Student: Which surface of the target, a DUF2007 domain-containing protein from Sporomusa, does this nanobody cover?

Target: MEYIRIATIEDEFEAQILASILAERQIKHYLKSFHDSAYDGLFQKNYGWGALFAPKDNEQEILEIIEDIRKSV

Starting nanobody: EVQLVESGGGLVQPGGSLRLSCAASGFTFGIYKMGWFRQAPGQEREFVAAITGFSGRADYSDSAEGRFTISRDNAKNTVYLQMNSLKPEDTGVYFCARLRGARRGLEADVWGQGTQVTVSS

Folding the sequences together gives this model.
């Protein structure tokens, strides 16, 4: 099973929400932060929090969830 | 137990209206896209409408666009289909579905039992 990079995650709040939803729906994934704690705020503002990885078969479902969450703000 | 229960079907004259309801239980309703499908005798089940969990964006089949409205109330774990300007060709069993969004965004993994809608003069 090969994991690919699905999307850039903009902040830690979004990462926590996505992790919870994907776990509840039993969708295989993992999240990788770009930062350690030393510079989280500044780097997050300029580069995003990190990235979401998942099997290719989950890509479209995950992208739809991300889009829906981002449009609900 | 995951369950979807439709109600609100019935007999109505052409041009009439019906409102279908689907009560959901056994899962976290607000994080799932939900949909309505219908099936006439001897036909394949066909897509009618879908609504996303967070933004509430709706999509419709060509036959439903302009006449039907899908909506949801996440506090009541319920999805609705308001059907106006009904035609005899709208006759069929209407199914509520929980959608996965995997390949086409419209694949269902849970179905209700269905509610009969009959449009006849």
């Amino acid at each position: 099973m090969e994991y690919i990079r699905i999307a850039t995650i903009e902040d830690e709040f979004e990462a926590q929400i996505l992790a919870s939803i994907l776990a509840e729906r039993q969708i295989k994934h993992y999240l990788k932060s770009f930062h350690d704690s030393a510079y989280d705020g500044l780097f997050q503002k300029n580069y995003g929090w990190g990235a979401l990885f998942a099997p290719k078969d989950n890509e479209q479902e995950i992208l739809e969830i991300i889009e829906d969450i981002r449009k609900s703000v | 137990e995951v369950q979807l229960v439709e109600s609100g079907g019935g007999l109505v004259q052409p041009g009439g209206s019906l409102r279908l309801s689907c009560a959901a239980s056994g899962f976290t309703f607000g994080i799932y896209k939900m949909g309505w499908f219908r099936q006439a005798p001897g036909q394949e089940r066909e897509f009618v409408a879908a609504i996303t969990g967070f933004s509430g964006r709706a999509d419709y089949s060509d036959s439903a666009e302009g006449r039907f409205t899908i909506s949801r109330d996440n506090a009541k774990n319920t999805v609705y289909l308001q059907m106006n300007s009904l035609k005899p060709e709208d006759t069929g069993v209407y199914f509520c579905a929980r959608l996965r969004g995997a390949r086409r965004g419209l694949e269902a993994d849970v179905w209700g039992q269905g509610t009969q809608v009959t449009v006849s003069s």

Tutor: A mostly helical face, where the target's hydrophobic I21 and I69 lie among charged E24, R25, E64, D68 and K71. Numbering runs sequentially along each chain, without an antibody scheme. All structures and binding outcomes here are computed predictions, not measurements.

Student: The binder's T28 in CDR1 hydrogen-bonds to and rests against target E24, while G105 in CDR3 grazes target E64. What do T28→F and G105→T do together?

Tutor: Predicted binding is reduced, and no reliable pose emerges. Losing the threonine hydroxyl at 28 may matter, but the edits cannot be separated.

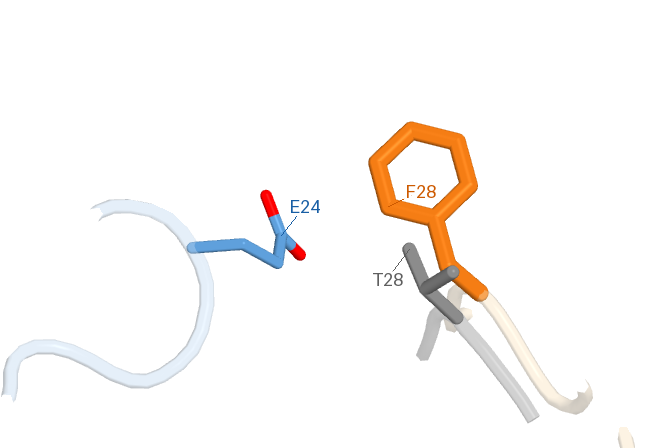
T28→F beside target E24, with the old side chain gray, the new one orange and target residues blue. The close-ups each come from a single predicted structure, whose polar contacts are dashed; the text counts only contacts that most of the models share.

Student: In CDR2, S55 hydrogen-bonds to target D68 through backbone and side chain, and touches K71 and S72. What about S55→D?

Tutor: It is expected to reduce affinity sharply. The binder's placement is uncertain, but aspartate would plausibly be repelled by target D68.

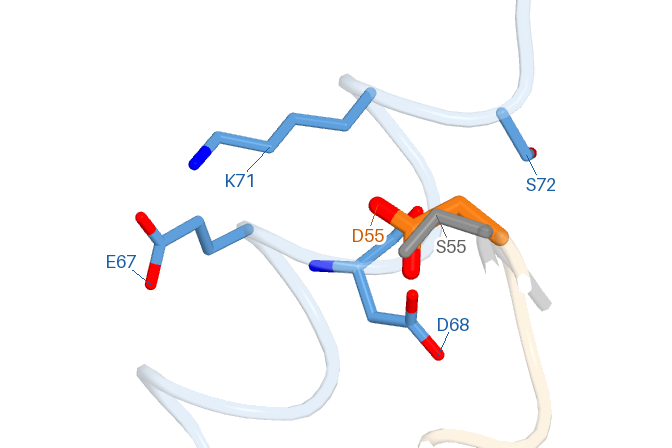
S55→D overlaid on the earlier pose, with target E67, D68, K71 and S72.

Student: And replacing that serine beside target D68 with a hydrophobic residue, S55→L?

Tutor: That is computed to be highly unfavorable, with no dependable pose. Leucine lacks the hydroxyl that bonds to D68, a likely cost. The starting design stays.

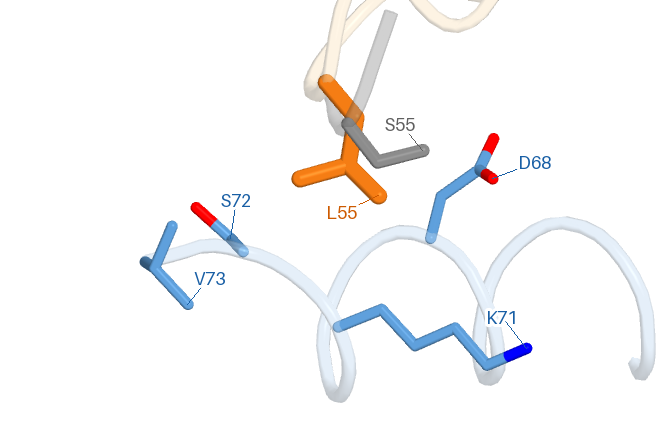
S55→L with target D68, K71, S72 and V73.

Student: I31 in CDR1 lies against target I21, E24 and R25, with a backbone hydrogen bond to R25. What does I31→Y do?

Tutor: Predicted binding is greatly improved, making this the best design so far. Tyrosine keeps the backbone bond and covers target I17, S20, I21 and E24. The binder's F54 also reaches I17, and its T28 trades packing against E24 for a backbone hydrogen bond. The broad ring probably fits this helical surface more fully than isoleucine.

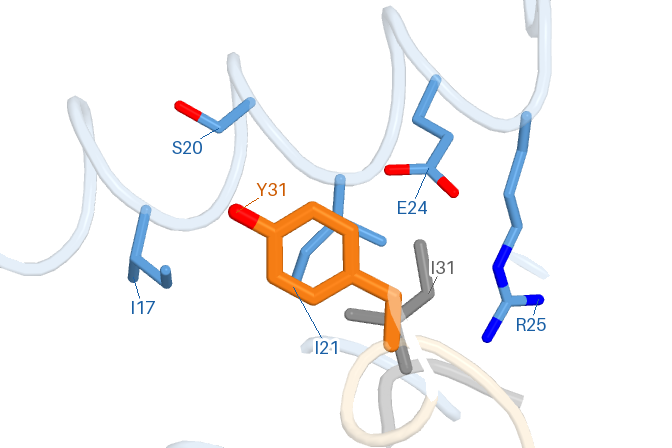
I31→Y with target I17, S20, I21, E24 and R25.

Student: With Y31 carried forward and covering that patch, what follows from Y31→N?

Tutor: A large drop in affinity is expected. Asparagine retains the backbone bond but leans only on target I21, and the binder's R100 loses its hydrogen bond to the target's R25 backbone. A small amide seems unable to replace the ring's surface.

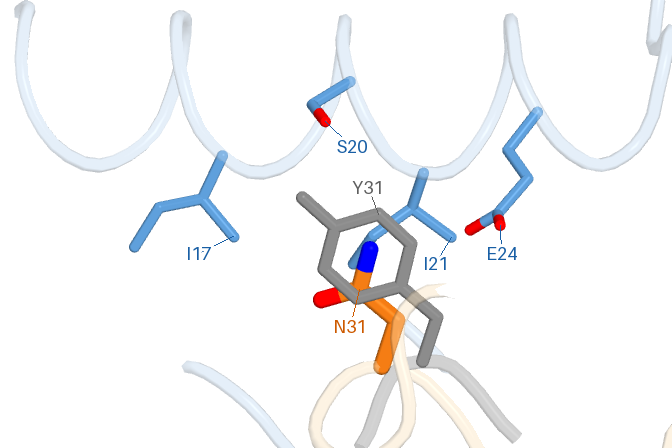
Y31→N with target I17, S20, I21 and E24.

Student: F54 in CDR2 contacts target I17, I21, D68 and I69, sharing the first two with Y31. Suppose Y31→K comes with F54→W?

Tutor: The pair is computed to be strongly unfavorable, and its contacts are unresolved. Lysine removes a ring and tryptophan may crowd the site, though neither can be blamed individually.

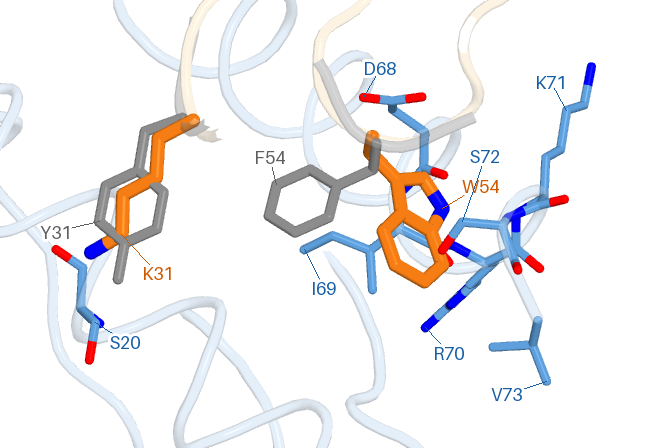
F54→W and Y31→K overlaid on the earlier pose, with target S20 and D68 through V73.

Student: K33 in CDR1 forms a salt bridge with target E64, and S55 bonds to target D68. How do K33→H and S55→W fare?

Tutor: Predicted binding is much reduced, without a trustworthy pose. Mostly neutral histidine would probably forfeit the salt bridge, and tryptophan puts bulk where a hydroxyl was. Either could be responsible.

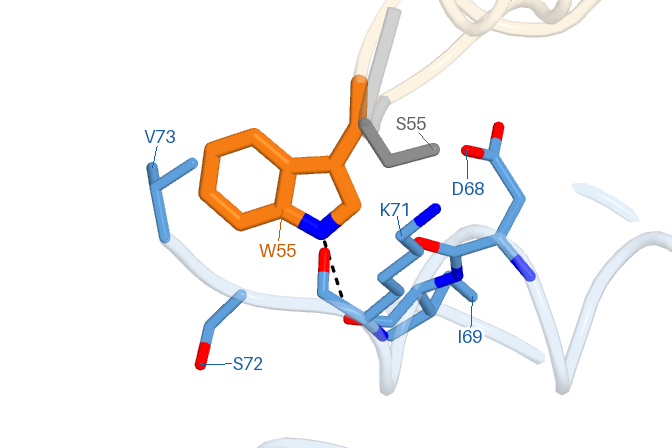
S55→W with target D68, I69, K71, S72 and V73.

Student: S55 still touches target D68, K71 and S72. What does S55→L alone do now that Y31 is present?

Tutor: It is expected to reduce affinity. Leucine keeps the backbone bond and rests against target D68 and K71, but the side-chain hydrogen bond disappears, which may explain the cost. Elsewhere, the binder's R57 gains a salt bridge to E67 and its G101 a backbone bond to E61, while its T52 stops packing against D68 and its R100 releases R25.

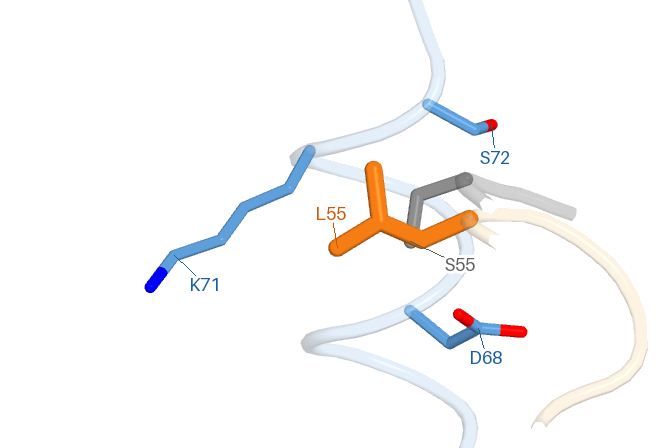
S55→L with target D68, K71 and S72.

Student: G53 in CDR2 makes a backbone hydrogen bond to target D68. What happens with G53→V?

Tutor: That is computed to be very unfavorable. Valine touches D68 but loses the bond, and the binder's F54 loses its own backbone bond to D68 and its packing against I17 and D68. The loop apparently needs glycine's smallness or flexibility to sit closely.

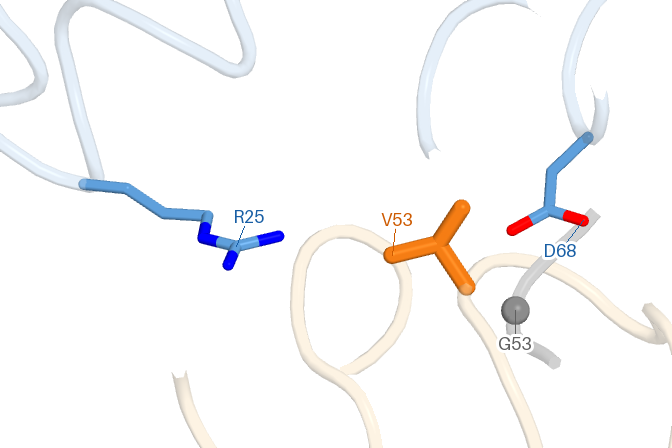
G53→V with target R25 and D68.

Student: The binder's T28 now bonds to target E24 through both backbone and side chain. What about T28→N?

Tutor: Predicted binding is reduced. Asparagine preserves both bonds and adds packing against E24, so the contacts do not explain the result.

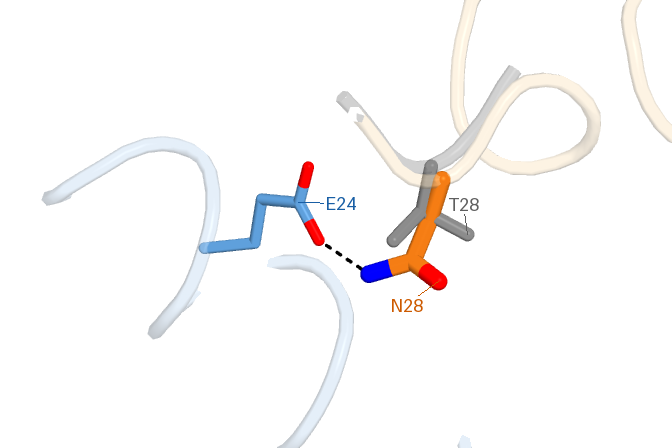
T28→N beside target E24.

Student: Back at the glycine that bonds to target D68, what does G53→R give?

Tutor: Affinity is expected to fall steeply, and no clear pose is found. Despite the target's nearby acids, arginine probably disturbs the loop's close approach, as valine seems to.

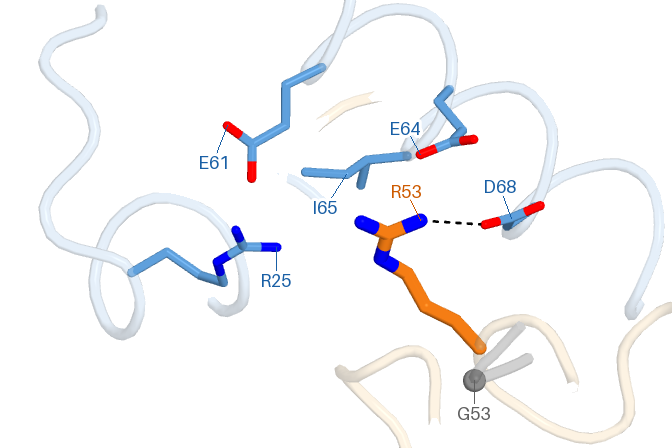
G53→R with target R25, E61, E64, I65 and D68.

Student: The binder's Y31 spans target I17, S20, I21 and E24. How does Y31→H compare?

Tutor: Predicted binding is essentially unchanged, so tyrosine stays. Histidine lies against target S20 and I21, keeps the backbone bond to R25 and hydrogen-bonds to E24, while the binder's G105 gains a backbone bond to E64. These polar contacts may compensate for the smaller ring.

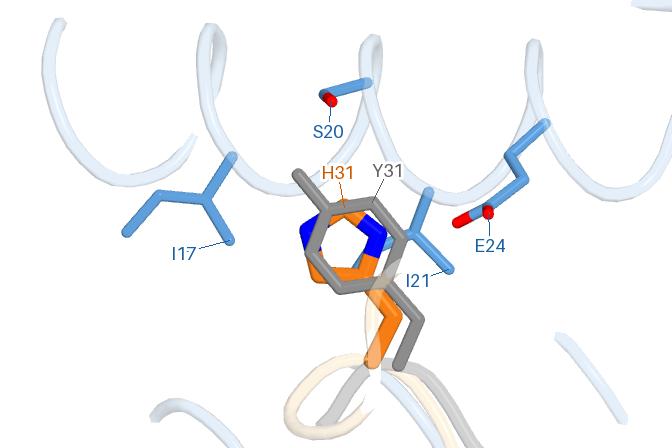
Y31→H with target I17, S20, I21 and E24.

Student: And F54→H, where phenylalanine meets target I17, I21, D68 and I69?

Tutor: This edit is computed to be strongly unfavorable. The pose shifts, and histidine retains only the packing against I21 and the backbone bond to D68. A polar ring is probably a poor match for clustered isoleucines.

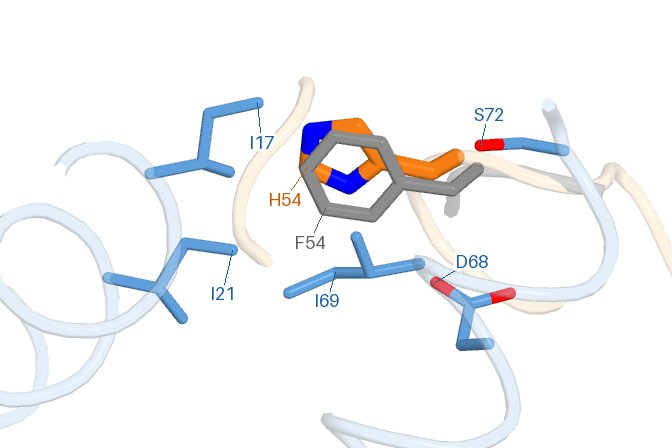
F54→H with target I17, I21, D68, I69 and S72.

Student: G101 in CDR3 only brushes target E61 and E64. What comes of G101→A?

Tutor: It is expected to reduce affinity greatly, and the binder cannot be placed reliably. Such faint contacts do not account for that; perhaps the loop needs a backbone shape that favors glycine.

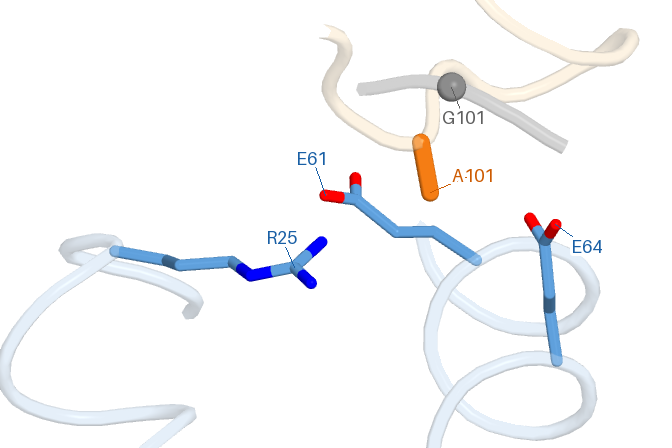
G101→A overlaid on the earlier pose, with target R25, E61 and E64.

Student: The binder's G53 and S55 both hydrogen-bond to target D68. What if G53→R and S55→H are combined?

Tutor: Predicted binding is severely reduced, with no credible pose. G53→R is already costly alone and could suffice, leaving histidine's effect unknown.

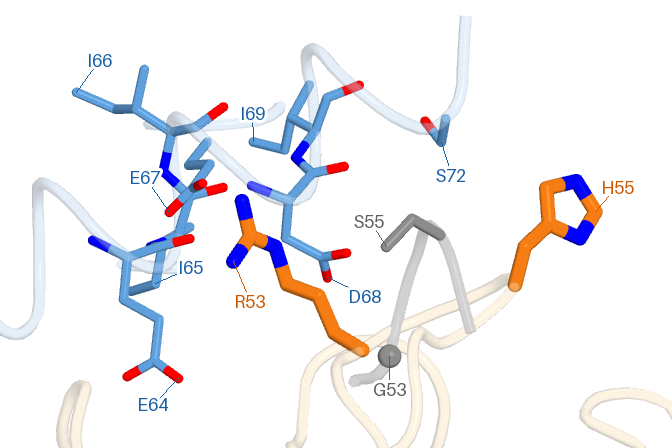
G53→R and S55→H overlaid on the earlier pose, with target E64 through I69 and S72.

Student: How about Y31→L with S55→L, replacing the ring over target I21 and the hydroxyl at target D68?

Tutor: Together they are computed to be highly unfavorable, and the geometry is uncertain. S55→L carries a penalty by itself, and losing the flat ring probably adds to it.

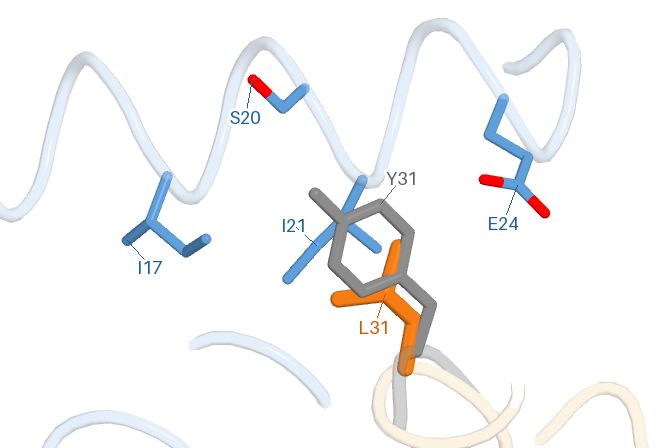
Y31→L overlaid on the earlier pose, with target I17, S20, I21 and E24.

Student: R57 in CDR2 sits near target K71, another positive charge. What does R57→W do?

Tutor: Expected affinity is much reduced, and no convincing pose remains. Removing a like charge does not explain that; a bulky hydrophobic ring may be ill suited to this polar spot.

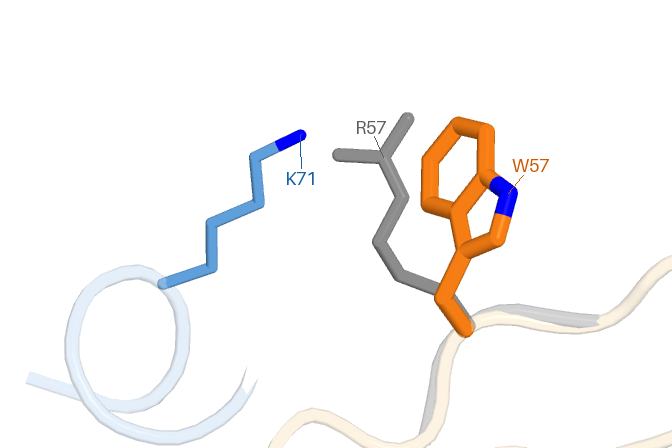
R57→W overlaid on the earlier pose, beside target K71.

Student: Y32 in CDR1 rests against target E24 and R25, while R103 in CDR3 skims target Q60 and E64. What about Y32→W with R103→G?

Tutor: The pair is expected to enhance affinity, and both edits are kept. Tryptophan maintains the packing and adds a hydrogen bond to target E24, while G103 makes no lasting contact. The binder's G101 gains a backbone bond to E61 and its A102 settles against E64, although its R100 loses a salt bridge with E61. The indole's hydrogen-bond donor, a more pliable CDR3, or both could be responsible.

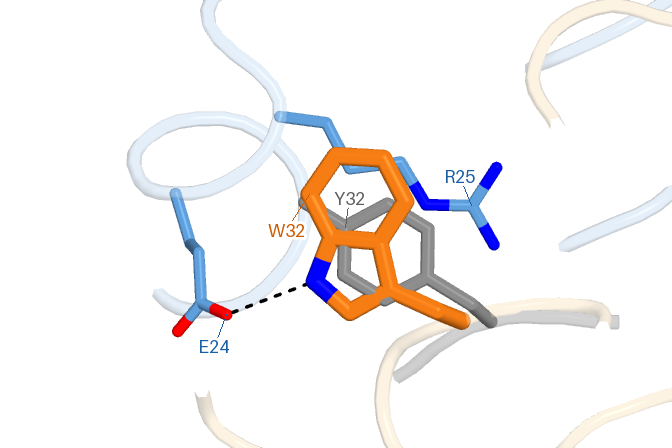
Y32→W with target E24 and R25.

Student: Which variant is best overall?

Tutor: The one carrying I31→Y, Y32→W and R103→G: EVQLVESGGGLVQPGGSLRLSCAASGFTFGYWKMGWFRQAPGQEREFVAAITGFSGRADYSDSAEGRFTISRDNAKNTVYLQMNSLKPEDTGVYFCARLRGAGRGLEADVWGQGTQVTVSS

Its predicted binding is greatly improved over the start, with moderate confidence in the modelled interface.

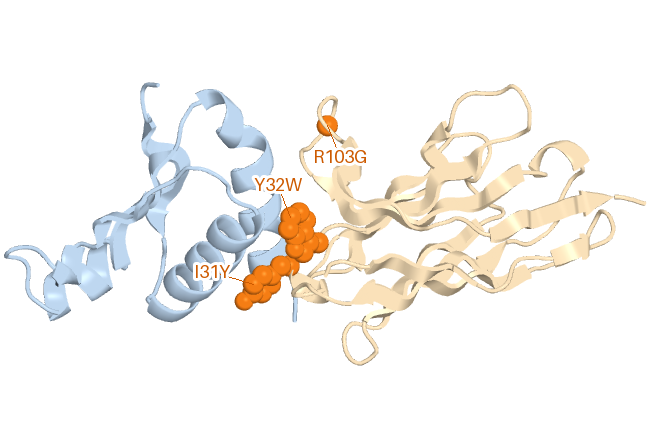
The whole final complex, with the target pale blue, the binder pale orange and side chains that differ from the start as orange spheres.

Student: So what does this target want from a binder?

Tutor: The predictions favor aromatic rings over the target's I17, I21 and I69: tyrosine or histidine at binder position 31, and phenylalanine at 54. Around target D68, they favor a compact CDR2, with glycine at 53 and the small hydroxyl side chains of T52 and S55 supplying hydrogen bonds.

In the best model, the binder's T28 and W32 bond to target E24, and its K33 pairs with target E64, although the contributions of W32, G103 and K33 are never isolated. The predictions also favor keeping the binder's R57 and G101. They argue against asparagine at 28 or 31, added bulk at 53, histidine at 54, and acidic or larger hydrophobic side chains at 55.